The surface covered by this nanobody was a mostly helical face of the nucleoid-associated protein EDM53_04745 from Rickettsiales. It mixed exposed leucines and an isoleucine with basic and acidic side chains, and had a short stretch of strand at one edge. All structures and binding outcomes described here were computed rather than measured.

Target sequence: MNINQIMKQASMLQNKMQEVQQRLDILDVTGTSGGGMVKATVSGKGEIKKISIDKSLVSSGDDIEILEDLIVTALKNAKSNADALVQEEMQTLGIPLEMMKLPI

Starting nanobody: QVQLQESGGGLVQAGGSLRLSCAASAAISDFRFVGWYRQAPGKERAAAAAARVGLPASAADSVKGRFTISRDNAKNTVYLQMNSLKPEDTAVYYCAADLTDDYFETYWGQGTQVTVSS

Predicted structure:
């Protein structure tokens, strides 16, 4: 394989990486807590999009700290699911996971 | 080898609707990912709507609420329902898919032109 073929393969990989980034931007990933009463939605890249809270948690007069904890838990769950999605999508590129991990 | 063929493009007035179809030569139940992409004149190709195994169907913010991706496994066809079309939606639309067992190959259709007149 000559240098021109190597550069062509690198360009094809770069294009596939861009395609994966584009789909991660539009894919929605959810996380839940409190038996599904709190639901967080993030993008495939982990960008926070929406929080949904069951009305019973608000109108029942529950401790606000409990609600805050449930929100954080749903967000952490959604982020974990988004991280798993990223790993699956990056495997389609054949890139070692060590090279894909960046400080977040 | 999977072949994808788009249809349903054409000229439509702003505010109108179109439904694009993507016929597949393989069972679409085997698709891990299917998406519609579009490329407007002078722009890079961008994802418009997508469906992935285990996730809800989704769309880019610019078309959210107007475009809906769906599947009909019996007809082996993926659809893009486009409502409330705007001139900005003028582009070539491409269907793309990954198979569950194929980690390195994305299959692309040849594209269908959508033109939205003001």

Numbering runs sequentially along each chain and follows no antibody scheme. Every replacement was in the nanobody, and each mutant was compared with its parent, the best design up to that point.

The first mutant carried L55F, in CDR2. Predicted binding was diminished by it. Leucine had rested against the target's L27 and L85, whereas with phenylalanine the complex could not be modelled reliably. Both side chains are hydrophobic, so the likely trouble was shape, with a rigid ring fitting less well than a branched aliphatic chain. L55 stayed.

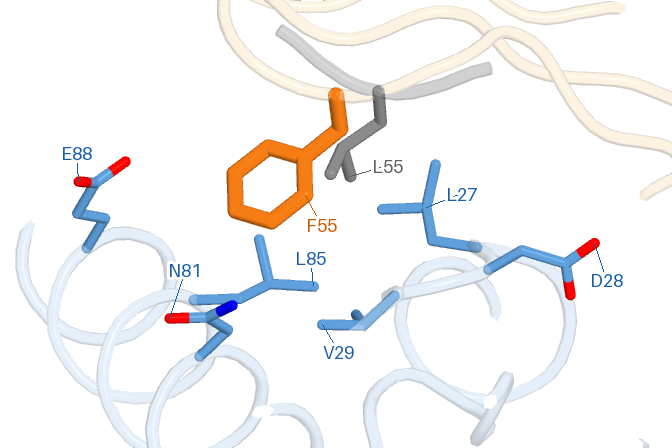
L55F near the target's L27 and L85, with the old side chain in gray, the new one in orange and target residues in blue. Throughout, dashed lines are the polar contacts of just the one model drawn; the text counts only contacts that most of the models share.

Binding strength for R52M, also in CDR2, was predicted to be about level with the parent's. Arginine had lain across the target's L27 and L85 and formed salt bridges with E88 and E89. Methionine kept only the L27 contact, while the backbone of the nanobody's Y103 gained a hydrogen bond to target K16. The salt bridges therefore looked dispensable in this background, perhaps because exposed ion pairs gain little over contact with water. With no clear advantage for methionine, R52 was kept.

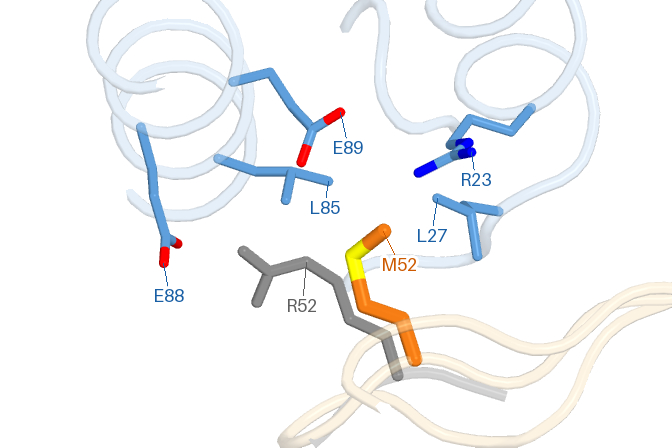
R52M beside the target's L27, L85, E88 and E89.

Three CDR2 replacements came together next: R52H, S58V and A59I. They seemed to hurt predicted binding badly, and left no trustworthy docking arrangement. Histidine lacks the reach that let R52 span the target's leucines and glutamates. Valine lacks the hydroxyl with which S58 could hydrogen-bond to the backbone of target I26, a residue that A59 had only grazed. The blame could not be divided, and the set was dropped.

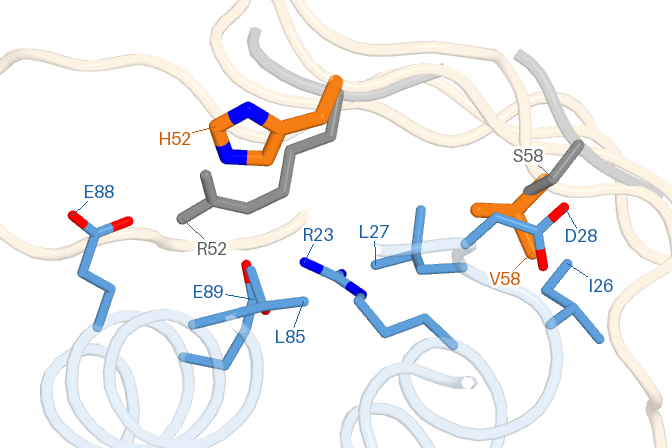
R52H and S58V laid onto the parent's pose, near the target's I26, L27, D28, L85, E88 and E89.

With F33W, in CDR1, predicted binding improved. Both rings lay against the target's R23, and the broader, more electron-rich indole may have been a better partner for arginine. The surroundings shifted too. Framework Y37 gained contact with target E19 and hydrogen bonds to its backbone and to R23, while the nanobody's A50 left I26 and its D98 lost a salt bridge to R23. This mutant became the parent.

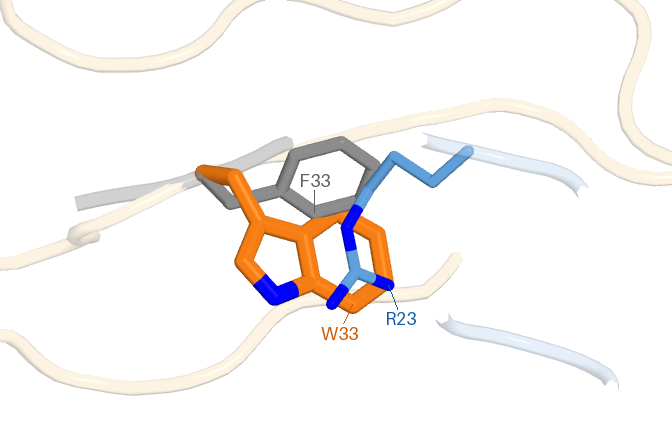
F33W against the target's R23.

Swapping in S58F in CDR2 and T106D in CDR3 left a much weaker predicted binder, with no dependable pose. S58 had hydrogen-bonded to the backbone of target I26, and T106 to target K16. Phenylalanine put a bulky ring where a small polar group had approached the main chain. Aspartate could in principle pair with K16, but it also brought negative charge toward a helix carrying E19. Either might have been responsible, and neither was kept.

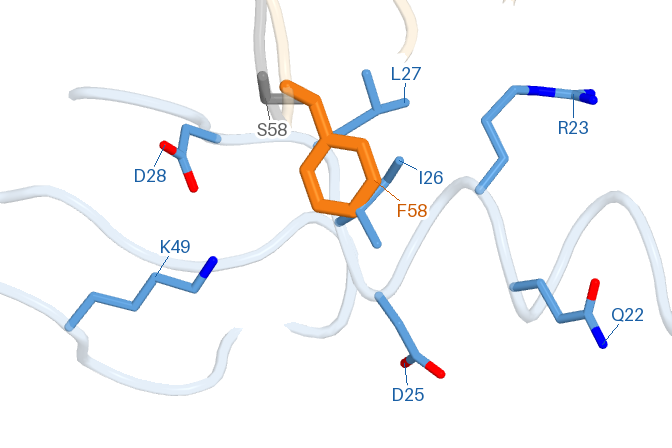
S58F laid onto the parent's pose, near the target's I26, L27 and D28.

I'd call the next mutant, R32S in CDR1, a heavy loser in the predictions. In this parent R32 formed a salt bridge with the target's E89, although it also sat near the like-charged R23. Serine removed that repulsion, but it was uncharged and far shorter, and the modelled complex became uncertain. Since this was a lone replacement, it suggested that the long cationic side chain was worth more than its awkward neighbour cost. R32 stayed.

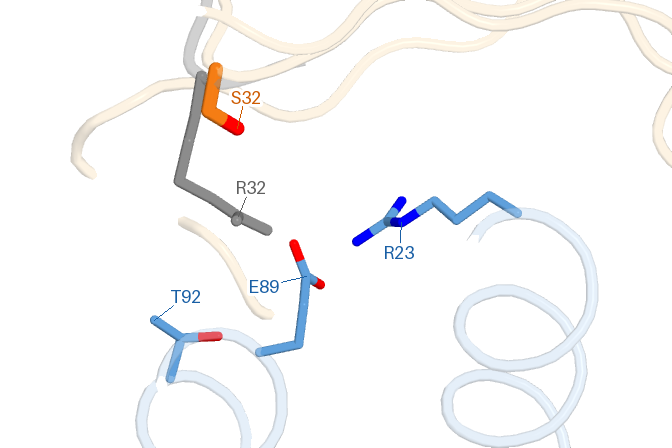
R32S near the target's R23, E89 and T92.

The following mutant combined R32Y, R52K and F104Y. Predicted binding was sharply diminished, and no convincing pose emerged. Tyrosine at 32 gave up the charge facing target E89, while lysine at 52 kept its charge but lost the flat guanidinium group. In CDR3, F104 had lain against the target's T92 and G94, and tyrosine added a hydroxyl that might need accommodating. The previous mutant made position 32 my first suspect, though nothing here isolated it. The parent stood.

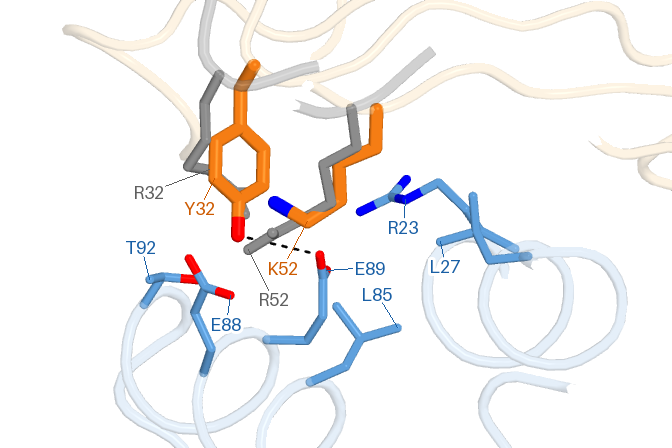
R52K and R32Y near the target's R23, L27, L85, E88, E89 and T92.

For A59I in CDR2 with Y103P in CDR3, computed binding strength came out higher than the parent's. Isoleucine, like alanine, only brushed the target's I26. Proline kept the backbone hydrogen bond to target K16 and the contact with T92, and touched L93 where tyrosine had touched Q91. The nanobody's R32 now reached T92, though it also neared the like-charged K16. Its Y37 lost hydrogen bonds to E19 and R23 but leaned on R23, and framework E44 lost a hydrogen bond to Q18. Proline may have stiffened the loop in a useful shape, but it was not tested alone. Both replacements were carried forward.

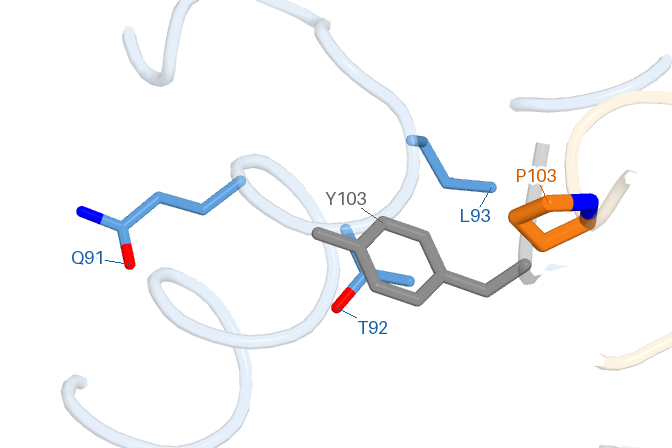
Y103P beside the target's Q91, T92 and L93.

W33Y and F104Q, made together, seemed to hurt predicted binding. Tyrosine at 33 still lay on the target's R23 and also reached L27. The larger change was at 104, where phenylalanine had by now settled among target M12, L13, K16 and I95, and glutamine touched only T92. The nanobody's R52 gained contacts with L27, L85 and E89, but its R32, Y37 and A47 each lost some packing. A polar amide abandoning a greasy patch was the likelier cause, and the pair was discarded.

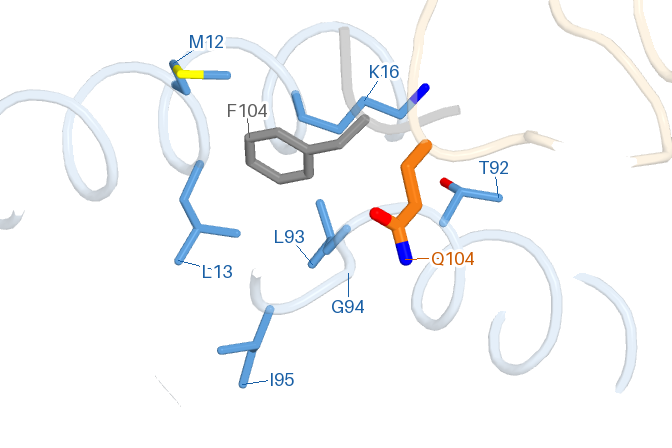
F104Q near the target's M12, L13, K16, T92 and I95.

When R32Y was paired with W33Y, predicted binding suffered greatly. Tyrosine at 32 made a hydrogen bond to the target's E89 in place of the salt bridge and lost the contact with T92, while position 33 stayed on R23. Elsewhere the nanobody's R52 and D98 gained salt bridges, but framework Y37 and A47 slipped off E19, R23 and Q22. A neutral hydrogen bond appeared to be a poor substitute for arginine's charge, although two residues had changed. Neither was adopted.

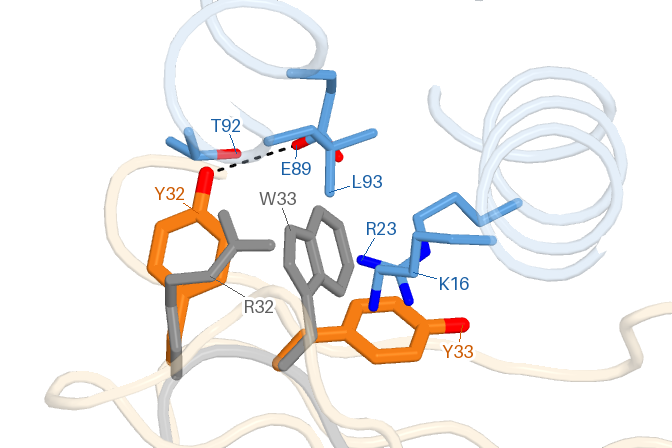
R32Y and W33Y near the target's K16, R23, E89 and T92.

Swapping in R32Y with I59M gave a far weaker predicted binder. Methionine at 59 barely reached the target's I26, just as isoleucine had. Tyrosine at 32 looked comfortable, hydrogen-bonding to E89 and resting on E89 and T92, and its neighbour W33 gained contacts with L27 and E89. However, the salt bridge was gone, Y37 again left E19 and R23, and framework R45 lost a hydrogen bond to Q22. I inferred that extra local packing did not make up for losing the arginine. The parent was retained.

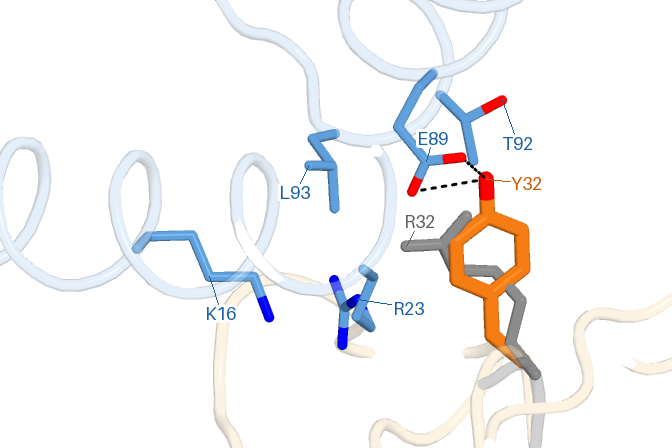
R32Y near the target's K16, R23, E89, T92 and L93.

As for R32F with P103I, I'd call that a big loser for predicted binding, with no credible pose to inspect. Phenylalanine could offer the target's E89 neither a charge nor a conventional hydrogen bond. Isoleucine at 103 remained hydrophobic, as suited T92 and L93, but released proline's constraint on the backbone. Because losing R32 had been so costly by itself, this discarded mutant said little about position 103.

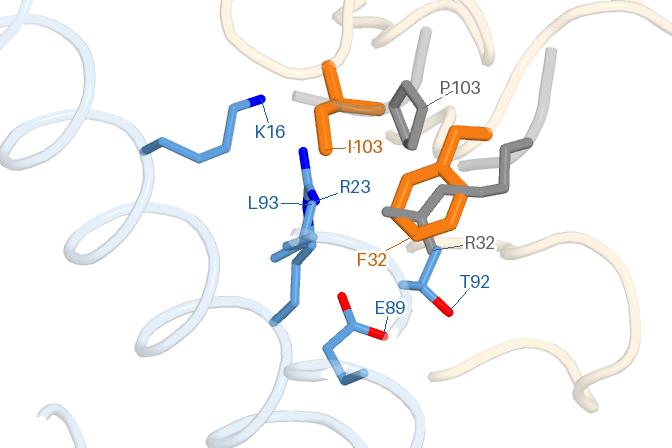
R32F and P103I near the target's K16, R23, E89, T92 and L93.

F104W was then examined alone, and it lowered predicted binding. Phenylalanine had touched the target's M12, L13, K16 and I95. Tryptophan kept L13, K16 and I95 but exchanged M12 for L93. Those similar contacts did not really explain the drop, though the larger ring may have fitted the patch less neatly. F104 stayed.

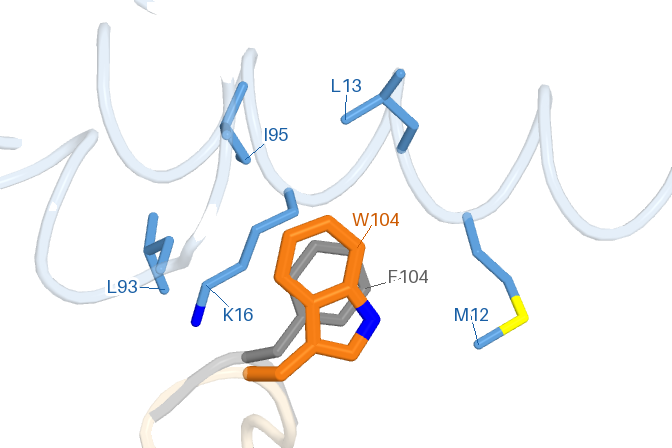
F104W among the target's M12, L13, K16, L93 and I95.

The combination of W33Y, I59A and E105P had a higher predicted binding strength than the parent. Tyrosine kept position 33 on the target's R23, and the restored alanine at 59 still only skimmed I26. In CDR3, E105 had made no lasting contact and proline just brushed K16, so any benefit there probably came from restraining the loop or removing a negative charge. The nanobody's Y37 gained a hydrogen bond to E19, A50 returned to I26 and R52 to L27, while R32, Y37 and S58 lost packing on T92, R23 and I26, respectively.

No single replacement could take the credit, and all three went into the new parent. Seeing W33Y in a favored design also strengthened the case against its earlier partners, F104Q and R32Y.

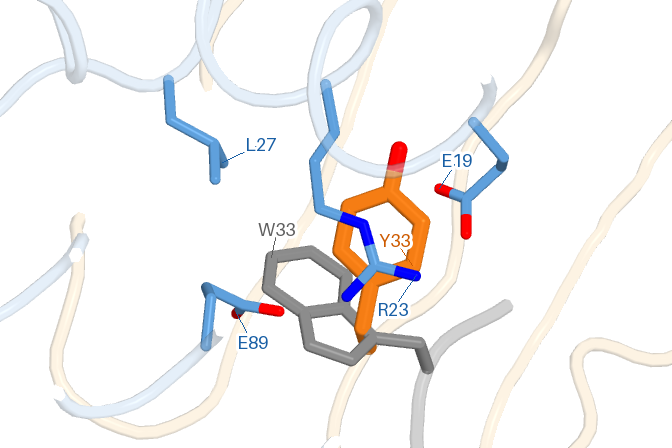
W33Y near the target's E19, R23, L27 and E89.

Y33G, R52K and A59K together seemed to do severe harm to predicted binding, and the nanobody could not be placed with any certainty. Glycine removed the ring that covered the target's R23. Lysine at 52 altered the group facing E88 and E89, and lysine at 59 brought a charge near the hydrophobic I26. Losing the ring was a plausible cause, but R52K had also appeared in an earlier poor mutant. None was kept.

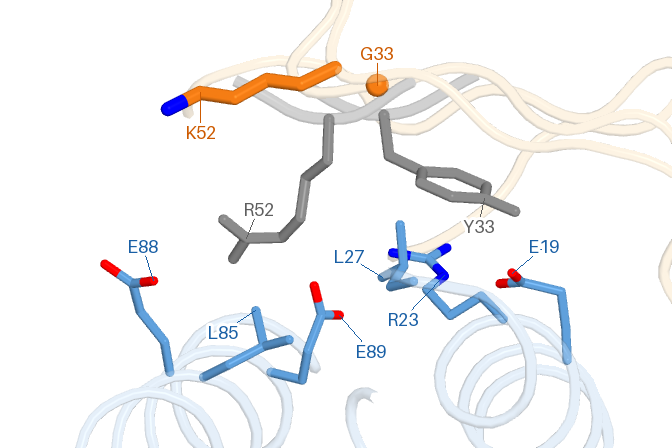
R52K and Y33G laid onto the parent's pose, near the target's R23, L27, L85, E88 and E89.

With R32K, Y33F and F104E, predicted binding suffered heavily, again without a reliable pose. Phenylalanine at 33 had been workable in the starting design. Glutamate at 104, however, put a charge where a ring had met the target's M12, L13 and L93. Lysine at 32 kept the positive charge but may not have reproduced arginine's reach to E89, a question this mixed set left open. The parent stood.

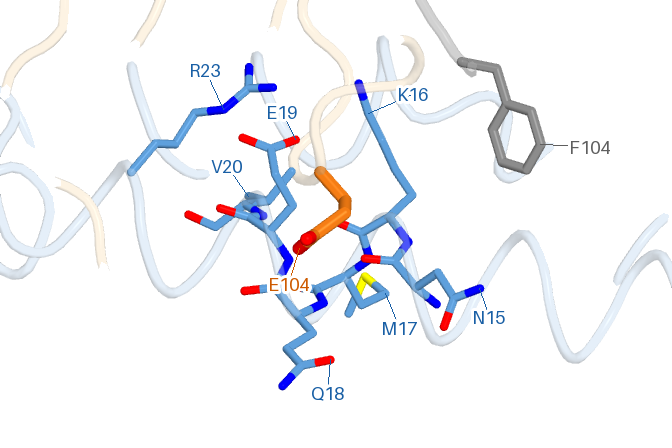
F104E laid onto the parent's pose, near the target's N15, K16, E19 and V20.

The best design overall was the one produced by W33Y, I59A and E105P. It differed from the start by F33Y, Y103P and E105P, had a confidently modelled interface, and was predicted to bind far better.

Final nanobody: QVQLQESGGGLVQAGGSLRLSCAASAAISDFRYVGWYRQAPGKERAAAAAARVGLPASAADSVKGRFTISRDNAKNTVYLQMNSLKPEDTAVYYCAADLTDDPFPTYWGQGTQVTVSS

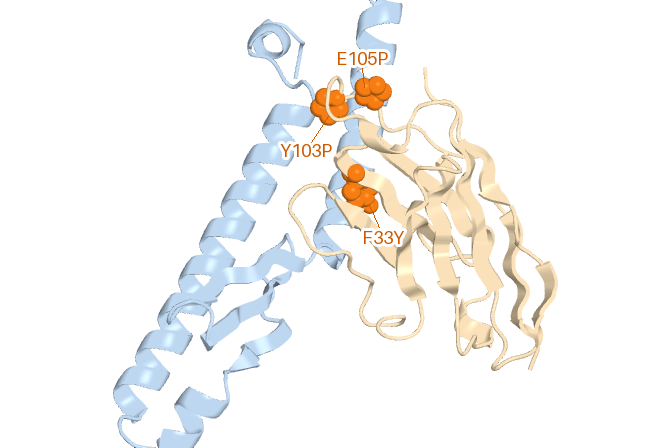
The whole final complex, with the target in pale blue, the nanobody in pale orange and side chains that differ from the start as orange spheres.

Taken together, the predictions favored arginine at nanobody position 32, facing the target's E89, despite the nearby K16 and R23. They favored an aromatic ring at 33 over target R23, with tryptophan or tyrosine in the better designs. Phenylalanine at 104 suited the patch around target M12, L13 and L93, and leucine at 55 suited L27 and L85. Prolines at 103 and 105 accompanied gains, although neither was isolated.

Position 52 accepted a long, flexible arginine or methionine against target L27, and 59 contributed little direct contact. Small polar residues at 58 and 106 looked safest left to hydrogen-bond with the target's I26 backbone and its K16 and E19. The nanobody's Y37, R45, A47 and D98 supported the interface along target E19, Q22, R23 and I26, but were never varied.

The predictions argued against replacing R32 and against larger rings at 55 or 104. Less certainly, because those replacements came in groups, they also disfavored polar or charged side chains at 104, stripping the ring from 33, histidine or lysine at 52, and hydrophobic bulk at 58.